# Mutating a minibinder against an Lcl C-terminal domain

The target was the Lcl C-terminal domain-containing protein from a Porticoccaceae bacterium.

Target sequence: MDKVGGGVAGFDFTKLDSAGNDLAASAGSWSCVRDNHTGLIWEVKKSSGLHDSGSKFTWYSSDASNNGGDAGVADITNLCHGYTSGDSTTYCNTEAFVARVNAAGLCGASDWRLPAREELRSIVHYGADNSPRVDTDYFPNTSAFYWSSTPSVETAPYKSWGVGFNGGGDDRYLRSEFYRVRLVRDAGSSIE

Starting binder sequence: SNEPRKFTLQEIYDIMKEVLSPEELELLRDNGGSELYEMLYLMGGTEEELKKIIREFYDEKMQ

The predicted pose of the binder on its target:
């Protein structure tokens, strides 16, 4: 069966511009990727700015029903783009970053969120011979560990799951540790 | 705060910042910091006890 877009192995991706419009597979610049299998739309990481892949974040969620009993760490040092001491909206935690990306309207949308563990795993290229284990023609600037929204609830309820793109594995990490973030959204909100 | 209690992860980080420099915090992260953090979270205590443990742990690791 022919792909809708492109990608290595069985992946099927479409590049999106900064307004969320489809681009050709040959496009040299893009802001998001739609996974044509899952319908998920992914943030593309860059080498600078709000979407700088080098920015690192603590895990933080103020939603007690979904954080496993500890919100994590919100007030942390300058390891992300735009940090300004005393301005909590610029802090280097997952919740604040989500809010900033939504305020910026990435790819014409404002319903971005931290991906679940399984959603992050869905773009891991397990068959890759080399690191990083992702289709780098669609997801450049991807290495090391990325936070998921999935709390560890049974054995270590103060940790959260992350996924490593160097090896493709996942593990639970203490929420005070610093990892990268790639946001996701559902395509089902197309009437925006 | 003289009374022993449990601390949130944020509170433990704030205590660590009072005891360790930014450079020391970075080095601790790579040298057993997660184990110390988890131990303090599970153990609790007084703020002064945690400060002492943090300083001693760091000094032992970074000799």
């Amino acid at each position: 069966m022919d792909k809708v877009g492109g990608g290595v192995a069985g992946f099927d991706f479409t590049k999106l511009d900064s307004a969320g419009n489809d681009l050709a597979a040959s496009a040299g610049s893009w802001s998001c990727v739609r996974d044509n299998h899952t319908g998920l739309i992914w943030e593309v990481k860059k080498s600078s700015g709000l979407h700088d892949s080098g920015s690192k974040f603590t895990w933080y969620s103020s939603d007690a029903s979904n954080n496993g009993g500890d919100a994590g760490v919100a007030d942390i040092t300058n390891l992300c783009h735009g940090y300004t001491s005393g301005d909590s909206t610029t802090y280097c935690n997952t919740e604040a970053f989500v809010a900033r990306v939504n305020a910026a309207g990435l790819c014409g949308a404002s319903d971005w969120r931290l991906p679940a563990r399984e959603e992050l795993r869905s773009i891991v290229h397990y068959g890759a011979d080399n690191s990083p284990r992702v289709d780098t023609d669609y997801f450049p600037n991807t290495s090391a560990f990325y936070w998921s929204s999935t709390p560890s609830v049974e054995t270590a309820p103060y940790k959260s799951w992350g996924v490593g793109f160097n090896g493709g594995g996942d593990d639970r990490y203490l929420r005070s540790e610093f990892y990268r973030v790639r946001l996701v959204r559902d395509a089902g909100s197309s009437i925006e | 705060s003289n009374e022993p209690r449990k601390f949130t992860l944020q509170e433990i980080y704030d205590i660590m910042k009072e005891v360790l420099s930014p450079e020391e915090l970075e080095l601790l992260r790579d040298n057993g910091g997660s184990e110390l953090y988890e131990m303090l979270y599970l153990m609790g205590g007084t703020e002064e006890e945690l400060k002492k443990i943090i300083r001693e742990f760091y000094d032992e690791k970074m000799q």

All structures and outcomes here are computed predictions, and none reflects a measured affinity.

## 1. Y13W/E38T

Predicted binding after Y13W/E38T was reduced relative to the starting design. In the binder's first helix, Y13 had rested against target I76. In its third helix, E38 had hydrogen-bonded to target Y158 and formed a salt bridge with K159. The variant could not be placed reliably on the target. Tryptophan adds bulk and threonine loses reach and charge, so either mutation could have been responsible.

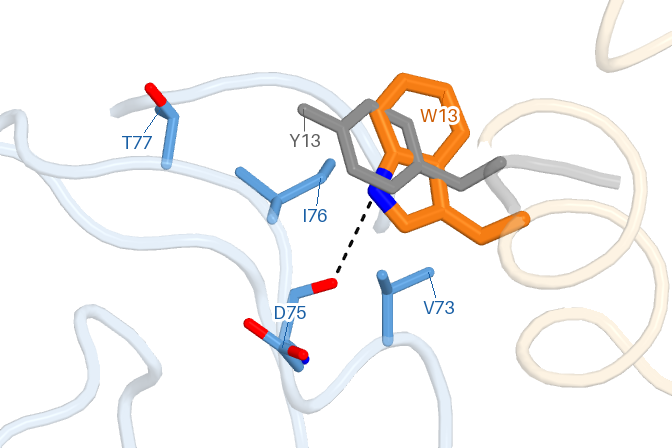
Y13W near target V73, D75, I76 and T77, with the old side chain in gray, the new one in orange and target residues in blue. Only one of the repeated predictions is pictured each time, with dashes for its possible hydrogen bonds; the description keeps to bonds found in a majority of the models.

## 2. L9K

L9K greatly destabilized the modelled complex relative to the starting design. L9, in the binder's first helix, had nestled among target D70, G72, Y158 and R175. With lysine there, no dependable binding pose emerged. Although D70 is acidic, the site probably suited a compact hydrocarbon better than a long, positive side chain close to R175.

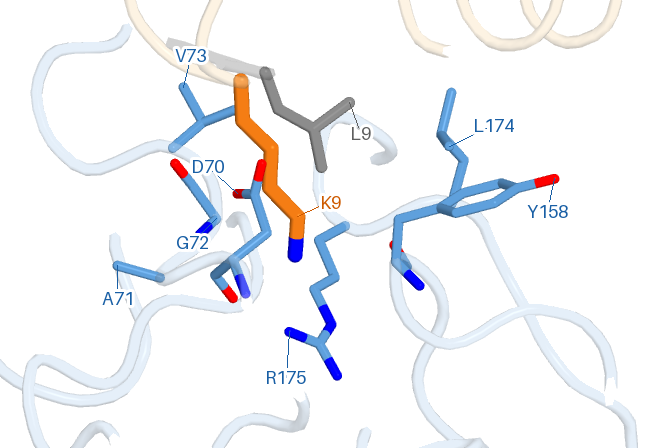
L9K, laid onto the earlier design's pose, with target D70, G72, Y158 and R175.

## 3. Y37F

The Y37F variant was predicted to bind far more favorably than the starting design. In the binder's third helix, Y37 had leaned on target S176, whereas F37 also reached I76 and L174. Removing the hydroxyl probably let the ring settle against these nonpolar side chains without the cost of burying a polar group.

Elsewhere, binder Q10 gained a hydrogen bond and K17 a salt bridge, both with target D75, while binder Y41 lost its hydrogen bond to D70. Y37F was carried forward.

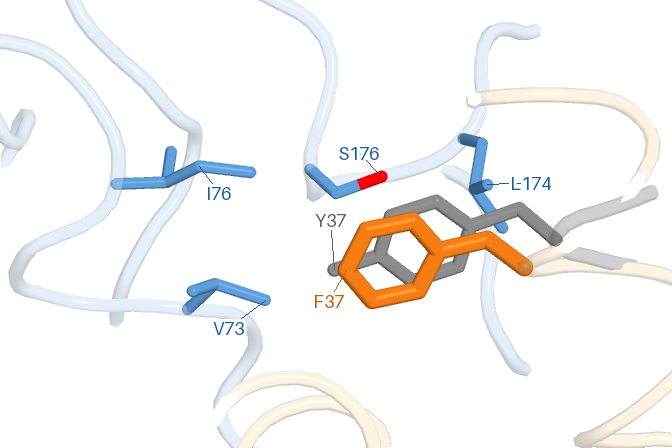
Y37F beside target V73, I76, L174 and S176.

## 4. T8K/Y13A

The T8K/Y13A variant was modelled as a stronger binder than the best design so far. In the loop before the binder's first helix, T8 had only grazed target D70. K8 lay against that acidic residue and hydrogen-bonded to the backbone of G69. Binder Y13 had covered target V73, D75 and I76, while A13 touched only I76.

The smaller side chain may have let the target loop approach, since binder Q10 gained a backbone-to-backbone hydrogen bond with G72 and binder K17 reached I76. Binder F37, however, lost I76. Neither mutation could be credited alone, and both were kept.

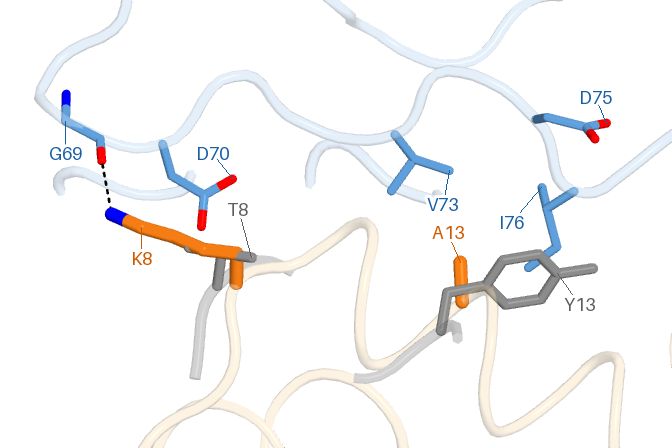
T8K/Y13A with target G69, D70, V73, D75 and I76.

## 5. L9N/S34D

Swapping in L9N/S34D gave a weaker predicted binder than the best design so far. Binder N9 added a hydrogen bond to target D70 and touched V73, but lost leucine's contact with R175. In the binder's third helix, S34 had hydrogen-bonded to target E177, whereas D34 set a negative charge beside that glutamate. Charge repulsion, poorer nonpolar packing or both may have outweighed the new bond.

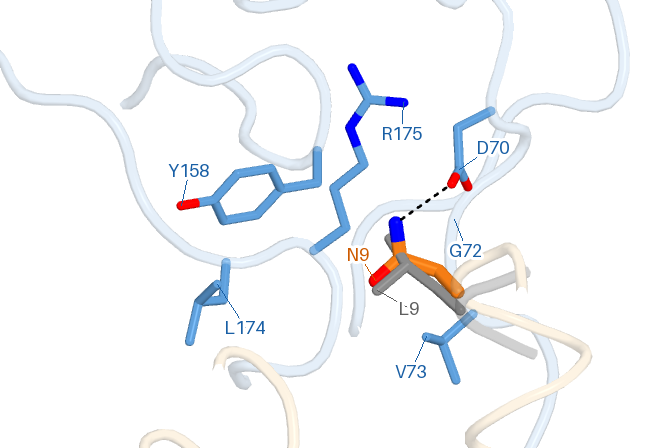
L9N among target D70, G72, V73, Y158 and R175.

## 6. E48D/L50M

The E48D/L50M variant roughly kept the predicted affinity of the best design so far. Both positions lay in the binder's fourth helix and made no lasting contact with the target before or after, which probably explains why these conservative mutations mattered little. Binder K8 stopped resting on target D70 without evident cost. The pair was not kept.

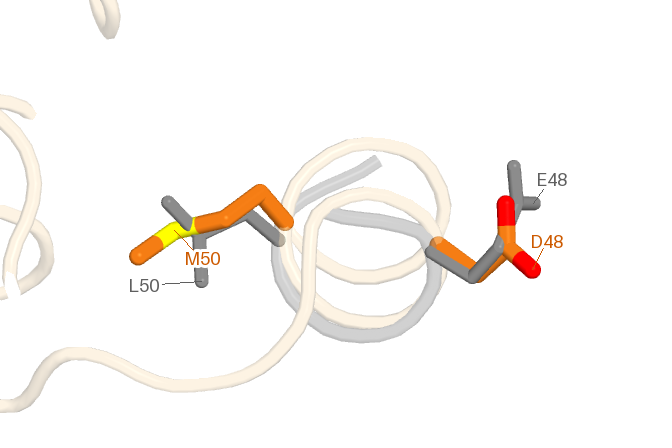
E48D/L50M, with no target residue close enough to be drawn.

## 7. E38D/L42F

Predicted binding after E38D/L42F fell far below that of the best design so far. In the binder's third helix, the shorter D38 still hydrogen-bonded to target Y158 and now touched L174, but lost its packing against Y158 and the salt bridge with K159. Binder L42 had also rested on Y158, while F42 found no stable partner. Weaker packing around that tyrosine was a plausible cause, though the mutations' shares could not be separated.

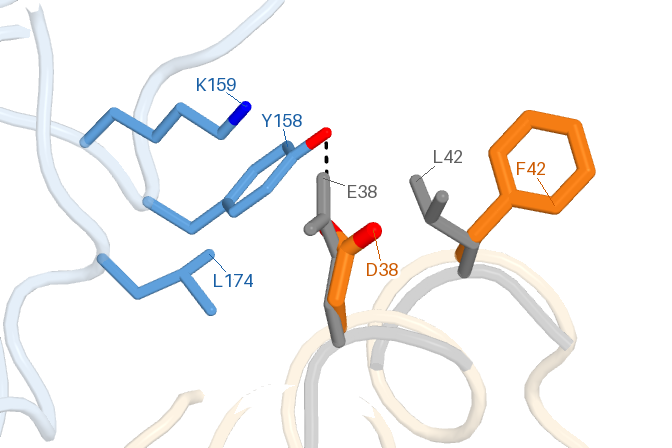
E38D/L42F with target Y158, K159 and L174.

## 8. G33M

G33M stabilized the modelled complex relative to the best design so far. G33, in the binder's third helix, had made no sustained target contact. M33 reached target I76, as did binder M16, and binder L9 regained contact with Y158. A flexible, nonpolar side chain probably filled empty space beside I76, and methionine also generally suits a helix better than glycine.

The gain came even though binder F37 lost target L174 and binder E38 lost its salt bridge with K159. G33M was carried forward.

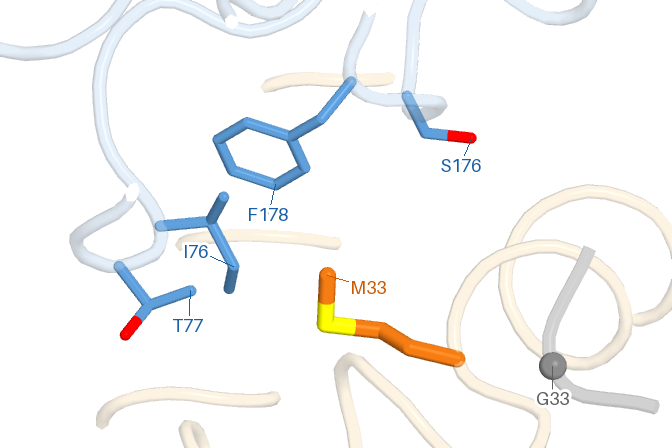
G33M near target I76, T77, S176 and F178.

## 9. L9I

The L9I variant was predicted to bind far less favorably than the best design so far. Binder I9 retained leucine's backbone hydrogen bond to target D70 and its packing against D70, G72, Y158 and R175, and it added V73. The contacts therefore did not explain the loss. Isoleucine branches closer to the backbone, which may have suited the helix or the pocket poorly despite its equal size.

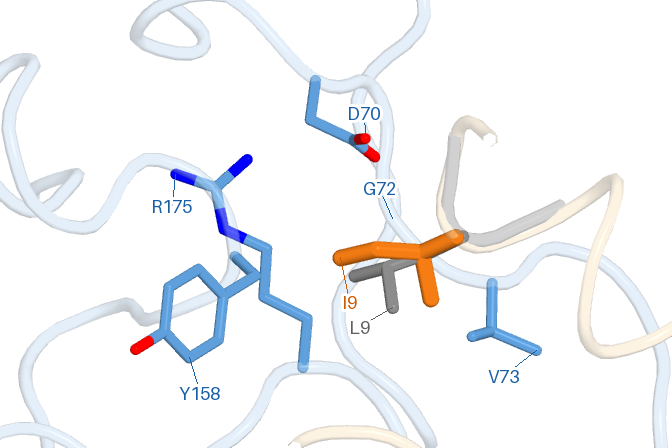
L9I among target D70, G72, V73, Y158 and R175.

## 10. L25F

The L25F variant was modelled as a weaker binder than the best design so far. In the binder's second helix, leucine and phenylalanine both touched target I76. However, binder M16 lost I76 and binder K17 stopped packing against D75, suggesting that the larger ring disturbed its neighbors. The salt bridge between binder E38 and target K159 returned but did not compensate.

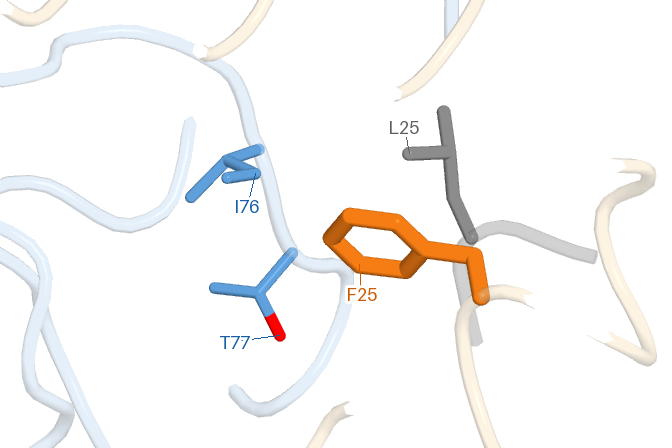
L25F beside target I76 and T77.

## 11. L9I/F37Y

Swapping in L9I/F37Y gave a much weaker predicted binder than the best design so far. Binder I9 touched target V73 but lost Y158 and R175. Binder F37 had contacted V73, I76 and S176, whereas Y37 kept only S176, and binder M16 and M33 also lost I76. This fit the idea that the hydroxyl disrupted nonpolar packing, but L9I alone had already caused a large loss, so the tyrosine's share was uncertain.

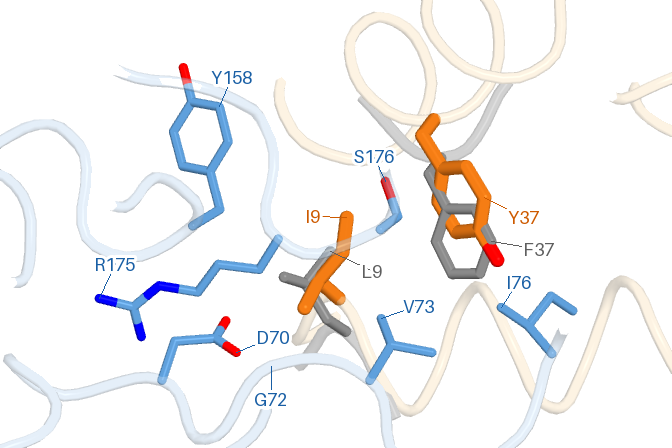
L9I/F37Y with target D70, V73, I76, Y158, R175 and S176.

## 12. L9A/R29M

The L9A/R29M variant lost a great deal of predicted affinity relative to the best design so far. Binder A9 kept the backbone hydrogen bond to target D70 but packed only against G72, probably leaving the pocket underfilled. In the binder's second helix, R29 had lain along target T77, L79 and F178 and hydrogen-bonded to the backbone of N78. M29 retained L79 and F178, but lost T77 and had no side-chain donor for that bond. Either mutation could have contributed.

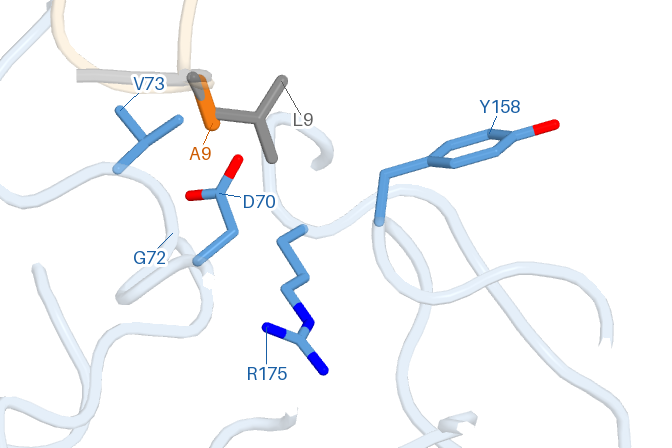
L9A with target D70, G72, V73, Y158 and R175.

## 13. L9R/F37Y

Predicted binding after L9R/F37Y was sharply reduced relative to the best design so far, and the variant's position on the target was unresolved. Arginine put a long, positive side chain where binder L9 had met target Y158 and R175, echoing L9K. Tyrosine restored a hydroxyl where binder F37 had met V73 and I76. Both probably fit poorly, though this design isolated neither.

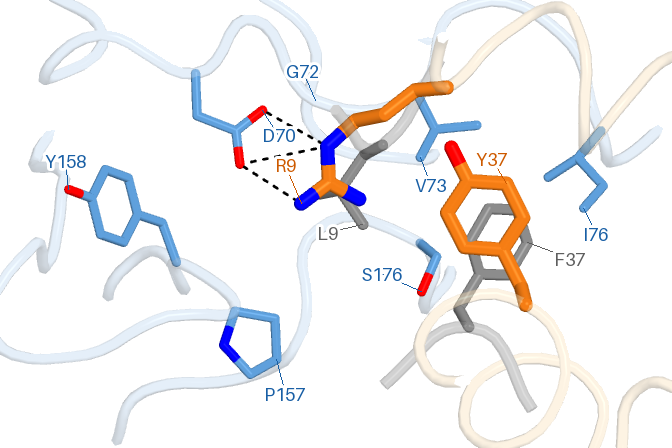
L9R/F37Y with target D70, G72, V73, I76, Y158 and S176.

## 14. K8Y/K17N

K8Y/K17N destabilized the modelled complex relative to the best design so far. Binder Y8 rested on target D70 as lysine had. In the binder's first helix, K17 had packed against target D75 and I76 and formed a salt bridge with D75, whereas N17 only hydrogen-bonded to the D75 backbone. Binder Q10 lost its own bond to that backbone. Removing positive charge near this acidic loop may have been costly at either position.

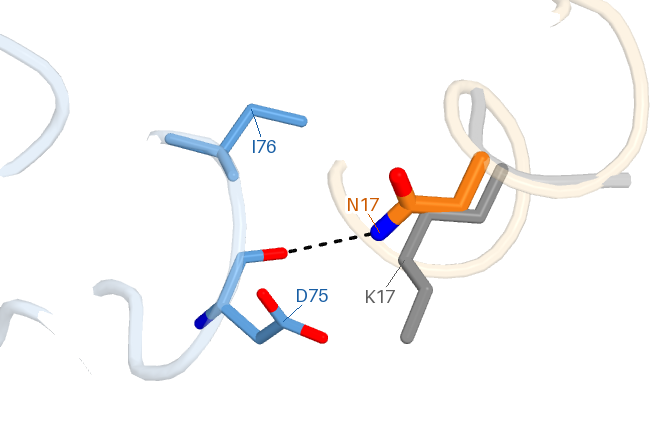
K17N beside target D75 and I76.

## 15. E38Y

The E38Y variant was predicted to bind less favorably than the best design so far. Binder Y38 packed against target Y158 and L174 as glutamate had, but lost the hydrogen bond to Y158. Binder K17 also stopped packing against D75. Glutamate probably offered a useful combination of reach and hydrogen bonding that the ring could not reproduce.

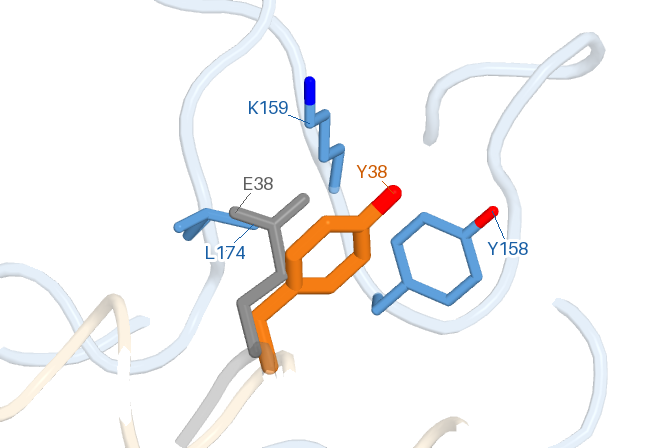
E38Y near target Y158, K159 and L174.

## The final design

The best overall was design 8, which carried T8K/Y13A/G33M/Y37F. It was predicted to bind far better than the starting design, with a confidently modelled interface.

Final binder sequence: SNEPRKFKLQEIADIMKEVLSPEELELLRDNGMSELFEMLYLMGGTEEELKKIIREFYDEKMQ

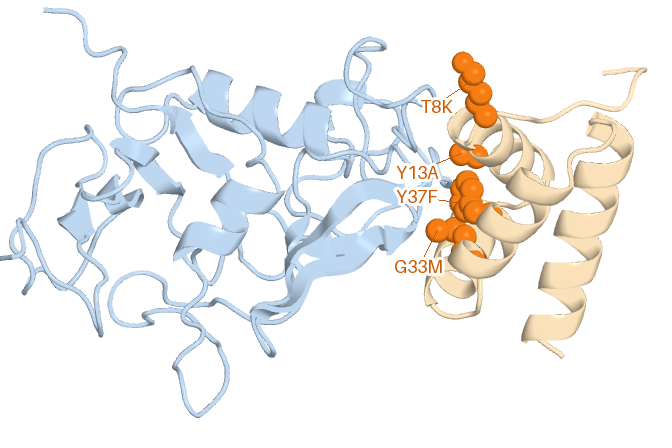
The whole final complex, with the target in pale blue, the binder in pale orange and side chains that differ from the start as orange spheres.

## What this target wants from a binder

The predictions favored nonpolar packing around target I76, which was surrounded by binder A13, M16, K17, L25, M33 and F37. The clearest evidence was for phenylalanine over tyrosine at 37, methionine over glycine at 33 and leucine over phenylalanine at 25. Alanine at 13 was favored together with lysine at 8.

They also favored leucine at binder position 9, against target D70, G72, Y158 and R175. Every design that replaced it fared worse, including those with lysine or isoleucine as the only mutation.

Around these sites, the preferred design kept binder E38, Y41 and L42 against target Y158, and binder Q10 bonded to the backbone at G72, A74 and D75. Evidence from paired mutations suggested keeping lysine at 17 for target D75, arginine at 29 for the N78 backbone, and serine rather than an acid at 34 beside E177.

Overall, the predictions argued against charge or altered shape at binder position 9, a hydroxyl at 37, and aromatic rings at 25 or 38. A salt bridge to target K159 appeared dispensable.